Nanobody mutations against a MaoC dehydratase-like protein

Target, a MaoC dehydratase-like protein from Micromonosporaceae: MADGDLLRVGDTLHLGKADWVFGDRSMTVRVSDIRYGLDDAESPVVGILATITSAGRDGRMAAIGVYKSALTRSGVVQRRQPLNGVDHPHS

Starting nanobody, numbered sequentially along the chain: EVQLVESGGGLVQAGGSLGLSCSASGLDISINIMGWYRQAPGKQREFVARIDKDGSTSYADTVKGRFTISRDNAKNTVYLQMNSLKPEDTAVYYCSSLSISFTLYWGQGTLVTVSS

Modelled complex:
């Protein structure tokens, strides 16, 4: 019972073709806003606003329907912990 | 109530052509993402084509160059023209929409059988 554990603003998603609605390719996105569906048990989809980075450069923002089943699959959600800085040996 | 109704499926020989239609009611196709999926027996449903709100299109690699998605906003209808058909295109074809509220709608499907 933790919608924030499933997806949070700032998460990076590594989506395959089958992970998003009308998905035509793999892509990597950074979540800018969670617009719909995360806290609705009846919805199989989360609607997000995200920046697409898998096209080689940090590109445009898009509205994306992501299947909730994708969010629990290993390797899809990449989350950085609060208070953990960049990985460095002891600066 | 939203309804998506596909038509135009049937039996066709390899190399032939077939046009599918998807008539929408309760939903304005001009402001929603519309598209087609297909499902062959025993396989997972797969993306075929979409037409975005601005009219731009995208296709699965397996159909690119052979299939064309289009729409007629005045008739609230989406089309899939399928040319150079192959036996591996045999599937139930589904019209689908992802609405602005992120509700996912499906038609009941129309069967396309491509014989060699």

All structures and binding outcomes here come from computer prediction, not from measurement.

1. How does the nanobody respond to I33V in CDR1 with S96T and L98T in CDR3? Prediction: It scores below the parent sequence, the best design so far, and the mutations are dropped. Binder Ile33 and Ser96 rest against target Phe22, and binder Leu98 against target Val21, but the variant cannot be placed reliably. Trimming hydrophobic side chains may weaken this patch, though no single mutation can be blamed.

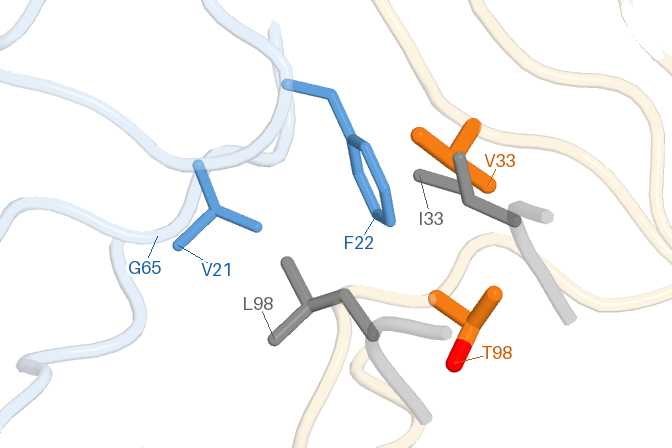
I33V and L98T near target Val21, Phe22 and Gly65, with old side chains gray, new ones orange and target residues blue. Here and below, any dashes link polar atoms that lie close in one sampled model; the text follows the consensus of the predictions, so the two can differ.

2. What does S56D do in CDR2? Prediction: It scores level with the parent sequence and is not kept. Neither serine nor aspartate makes lasting contact with the target, so the charge probably faces solvent. Binder Phe102 gains a contact with target Ile64, without evident benefit.

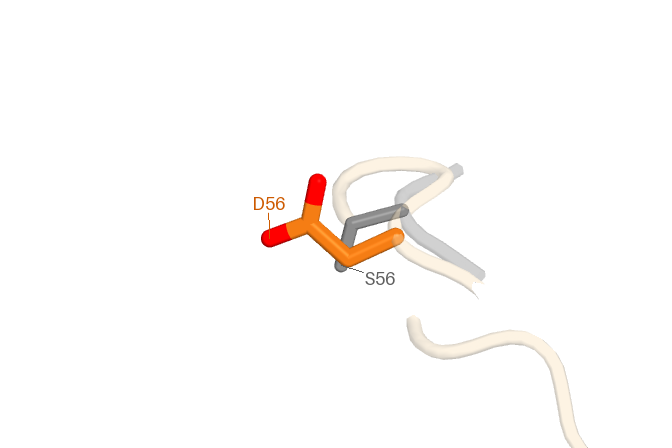
S56D, with no target residue near enough to draw.

3. What happens with L98N alone? Prediction: The variant scores far below the parent sequence and is discarded. Binder Leu98 lies against target Val21, whereas the asparagine variant has no dependable binding mode. A polar amide is probably a poor partner for valine's hydrocarbon side chain.

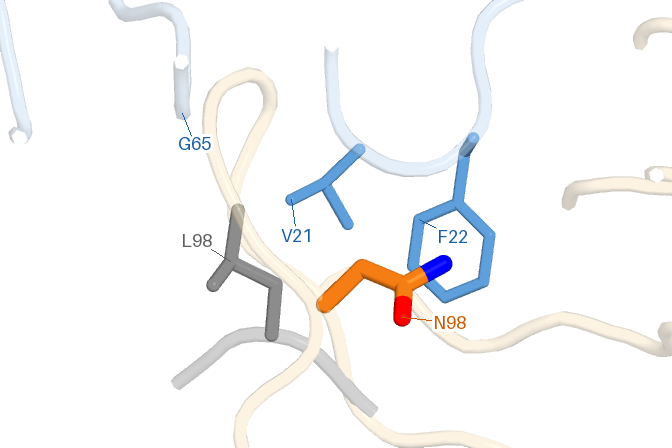
L98N laid onto the parent's pose, near target Val21, Phe22 and Gly65.

4. How does S58A in CDR2 fare? Prediction: It scores above the parent sequence and is carried forward. Binder Ser58 hydrogen-bonds to target Asp24, while alanine simply sits against that residue. The bond is evidently dispensable, perhaps because it barely repays the cost of stripping water from both partners.

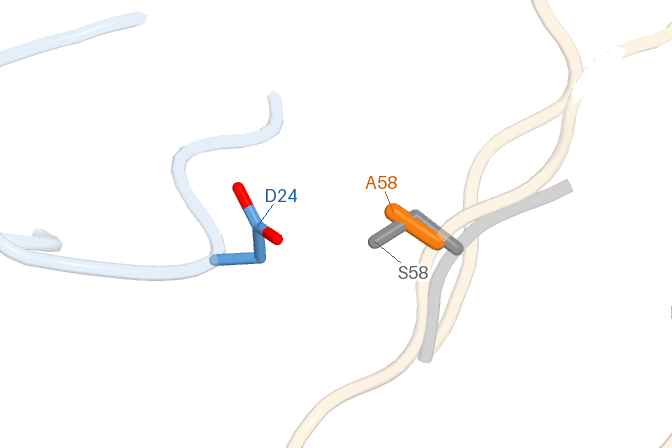
S58A beside target Asp24.

5. What follows from pairing R50N in CDR2 with F102M in CDR3? Prediction: The pair is predicted to destabilize the complex greatly and is dropped. Binder Arg50 contacts target Trp20 and Phe22, hydrogen-bonds to the Phe22 backbone and forms a salt bridge with target Asp24. Binder Phe102 covers target Tyr36, Gly47 and Gly65. The variant has no trustworthy placement, and losing either the charge or the ring could be responsible.

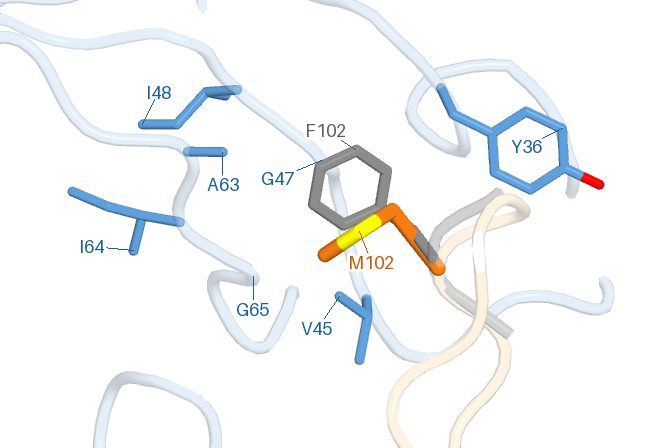
F102M laid onto the parent's pose, near target Tyr36, Gly47, Gly65 and their neighbors.

6. What is the effect of L104A in CDR3? Prediction: It scores well below the parent sequence, which stays. Binder Leu104 now leans on target Tyr67, and with alanine the modelled arrangement becomes uncertain. A lone methyl group is probably too short to reach the ring.

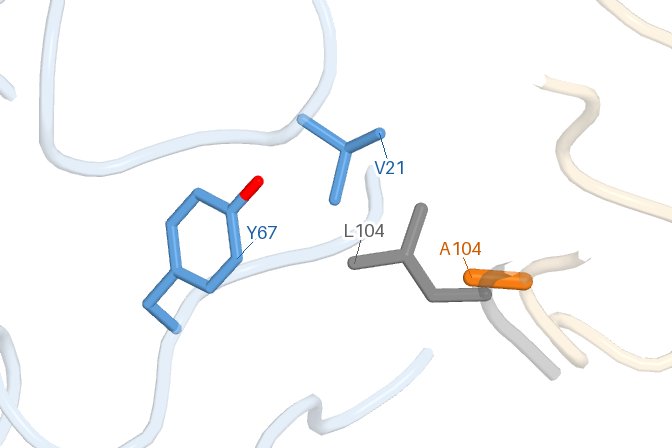
L104A near target Val21 and Tyr67.

7. How does F102S compare with the parent sequence? Prediction: It scores below it and is set aside. Binder Phe102 lies across target Tyr36, Gly47 and Gly65, whereas serine only grazes target Tyr36, Ser43, Val45 and Gly47. Because glycines lack side chains, these strands likely offer an open surface that a broad ring covers well and serine cannot.

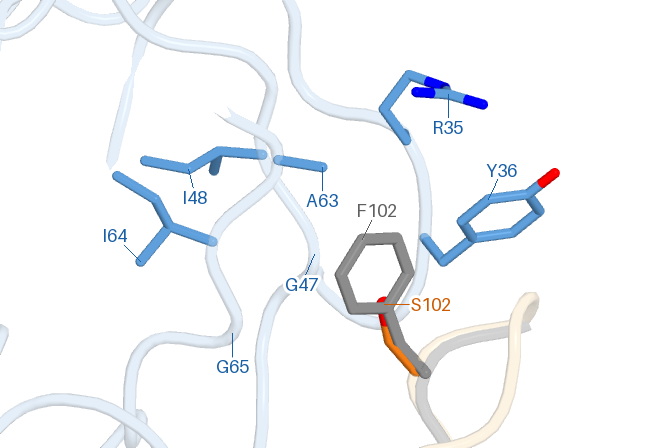
F102S among target residues including Tyr36, Gly47, Ala63 and Gly65.

8. What does S96F bring? Prediction: It is predicted to destabilize the complex severely and is not retained. Binder Ser96 already touches target Phe22, and the phenylalanine variant finds no convincing fit. The added ring probably takes up space that the target's own ring needs.

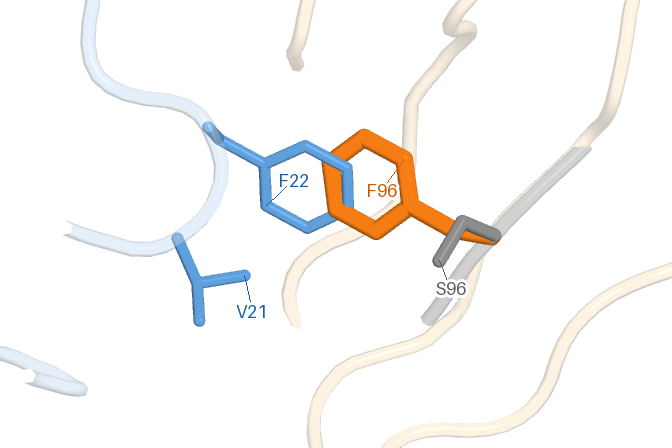
S96F laid onto the parent's pose, near target Val21 and Phe22.

9. And L104P? Prediction: This scores far below the parent sequence and is dropped. Binder Leu104 contacts target Tyr67, but how the proline variant would sit is unresolved. Proline has little reach and restricts the backbone, so it may both forfeit that contact and distort CDR3.

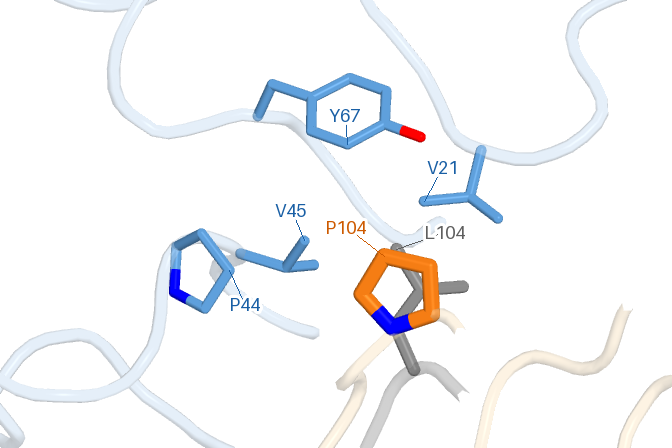
L104P near target Val21, Pro44, Val45 and Tyr67.

10. What comes of I31T in CDR1? Prediction: It is predicted to stabilize the complex and joins the parent sequence. Neither isoleucine nor threonine holds a contact with the target, although binder Ser101 now meets target Tyr36. The effect may be an indirect shift of the loops; the contacts do not establish a cause.

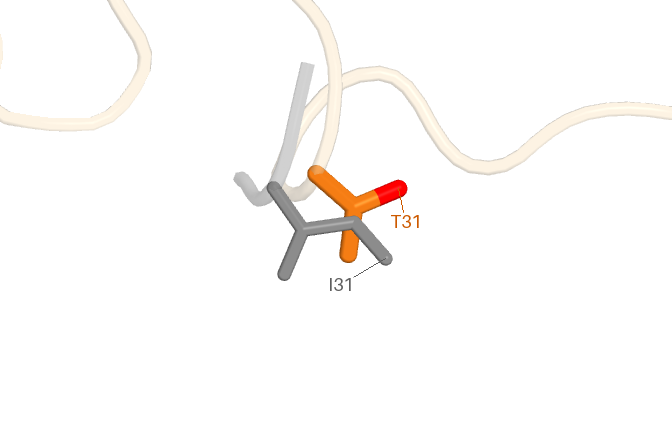
I31T, with no target residue near enough to draw.

11. How does S56D behave now that the binder carries Ala58 and Thr31? Prediction: It scores about even with the parent sequence and is left out. Binder position 56 again has no persistent target partner, consistent with a site that accepts either serine or aspartate.

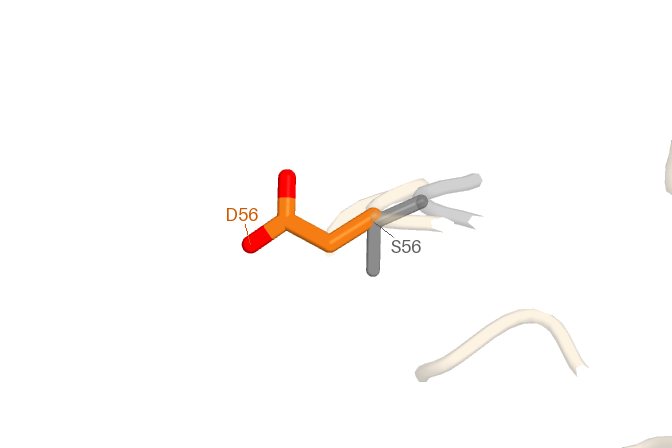
S56D, with no target residue within drawing range.

12. What do S101G and L104M do together in CDR3? Prediction: They score far below the parent sequence and are discarded. Binder Gly101 only brushes target Tyr36, where serine made firmer contact. Binder Met104 keeps leucine's contact with target Tyr67 and adds target Val21 and Val45, so wider contact does not guarantee a better result. Glycine may loosen the loop, but the two effects cannot be separated.

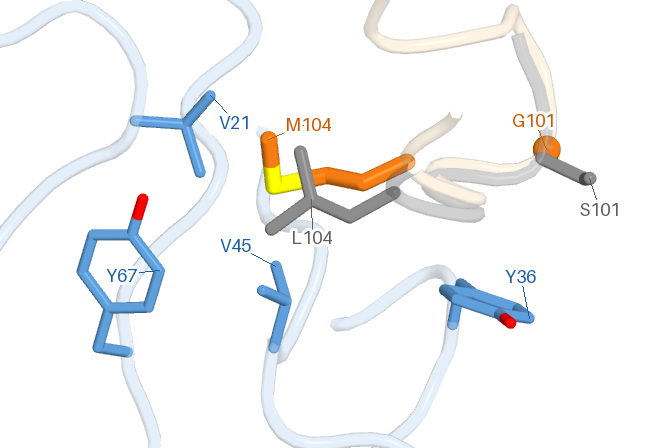
S101G and L104M near target Val21, Tyr36, Val45 and Tyr67.

13. What results from D52E and S56D in CDR2 with S101R in CDR3? Prediction: The variant scores above the parent sequence, and all three mutations are kept. Binder positions 52 and 56 make no stable target contact before or after. Binder Arg101, like serine before it, rests on target Tyr36, and its long, flat-ended side chain could suit an aromatic ring. S56D alone was neutral, but neither of the other mutations is tested separately.

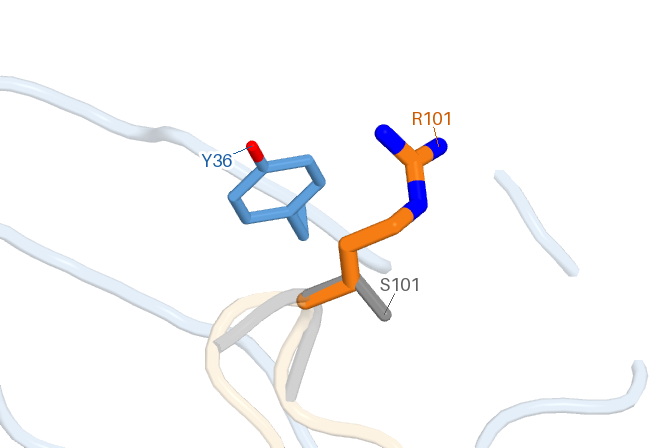
S101R beside target Tyr36.

14. How does A58M turn out? Prediction: It scores below the parent sequence, so alanine stays. Both binder residues touch target Asp24. Given that alanine also outscored serine, this spot seems to prefer a small nonpolar group, and methionine may crowd the aspartate or shield its charge from water.

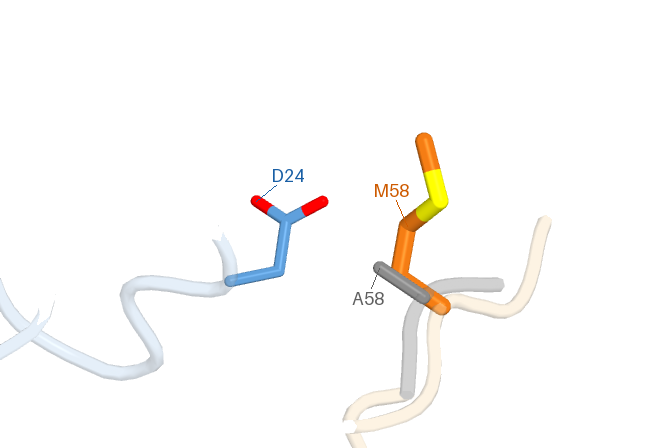
A58M beside target Asp24.

15. What happens with R50Y? Prediction: It is predicted to destabilize the complex sharply and is dropped. Binder Arg50 engages target Trp20, Phe22 and Asp24, while the tyrosine variant cannot be positioned with any certainty. Like asparagine in round 5, tyrosine cannot form the salt bridge. This suggests that arginine's reach and charge matter, even with the similarly charged target Arg25 nearby.

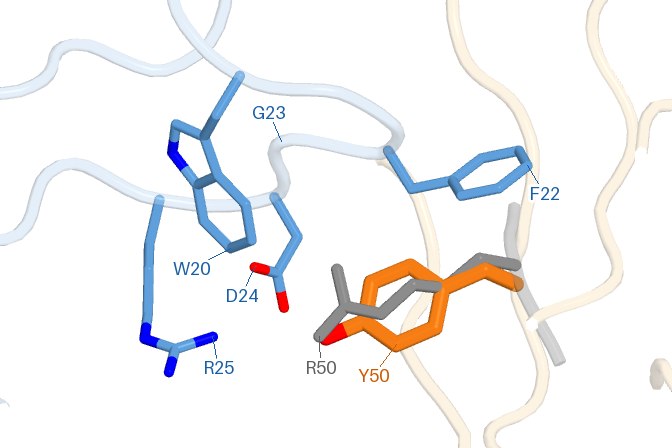
R50Y near target Trp20, Phe22, Gly23, Asp24 and Arg25.

16. Where do S99D and L104E in CDR3 leave the design? Prediction: It scores above the parent sequence, and both are carried forward. Binder position 99 has no consistent target contact either way. Binder Leu104 by now only skims target Val21, Val45 and Tyr67, whereas Glu104 lies against Val45 and Tyr67 and hydrogen-bonds to the latter. Binder Tyr37 meanwhile loses its own hydrogen bond to target Tyr67. Glutamate may help by combining length with a polar tip, unlike alanine, proline or methionine, though S99D could contribute too.

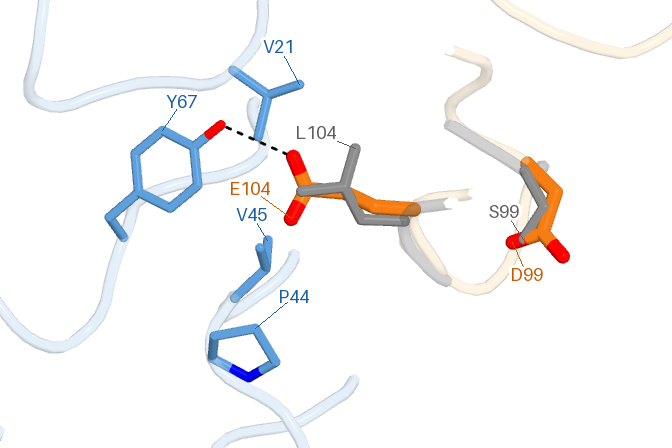
L104E and S99D, with target Val21, Pro44, Val45 and Tyr67.

17. What is the result of G35A in CDR1 with S97G and L98F in CDR3? Prediction: The combination scores far below the parent sequence and is not kept. Binder Gly35 and Ser97 lightly touch target Phe22, and binder Leu98 meets target Val21. No credible arrangement emerges for the variant. Extra bulk at 35 or 98 might crowd this patch, or glycine might slacken CDR3.

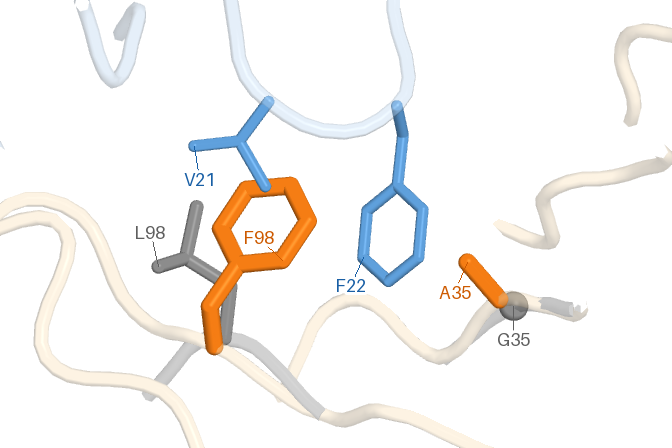
G35A and L98F laid onto the parent's pose, near target Val21 and Phe22.

The best design overall comes from round 16 and carries I31T, D52E, S56D, S58A, S99D, S101R and L104E. It scores far above the starting nanobody, and its interface is predicted with confidence.

Final sequence: EVQLVESGGGLVQAGGSLGLSCSASGLDISTNIMGWYRQAPGKQREFVARIEKDGDTAYADTVKGRFTISRDNAKNTVYLQMNSLKPEDTAVYYCSSLDIRFTEYWGQGTLVTVSS

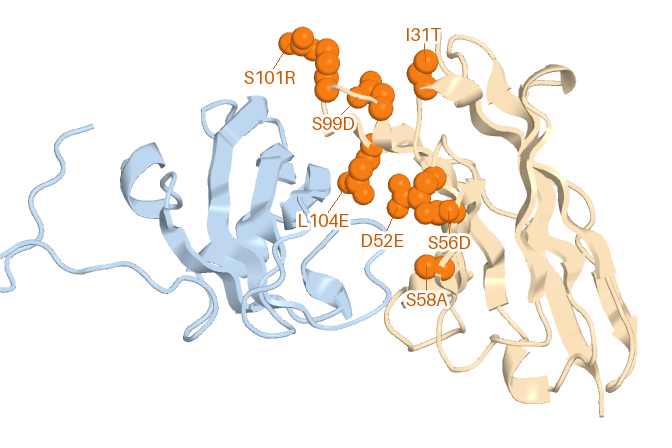
The final complex, with the target pale blue, the binder pale orange and side chains that differ from the start as orange spheres.

The predictions favor a binder that surrounds the target loop from Trp20 to Asp24. Binder Ile33, Tyr37, Phe47, Arg50 and a small Ser96 gather around target Phe22, with Tyr37 and Arg50 hydrogen-bonding to its backbone. Arg50 also pairs with target Asp24, beside which a small nonpolar Ala58 does best. Target Val21 is well served by the aliphatic Leu98 of the binder.

On the target's strands, the predictions favor an aromatic ring at binder position 102, covering target Tyr36, Gly47 and Ala63 to Gly65. They also support binder Arg101 against target Tyr36 and binder Glu104 against target Val45 and Tyr67, although each arrived with other mutations. Away from the interface, binder positions 31, 52, 56 and 99 accept polar or acidic residues.

In the binder, the predictions argue against replacing Arg50, adding bulk at 58 or 96, making 98 polar, shrinking 102 to serine, or putting alanine or proline at 104.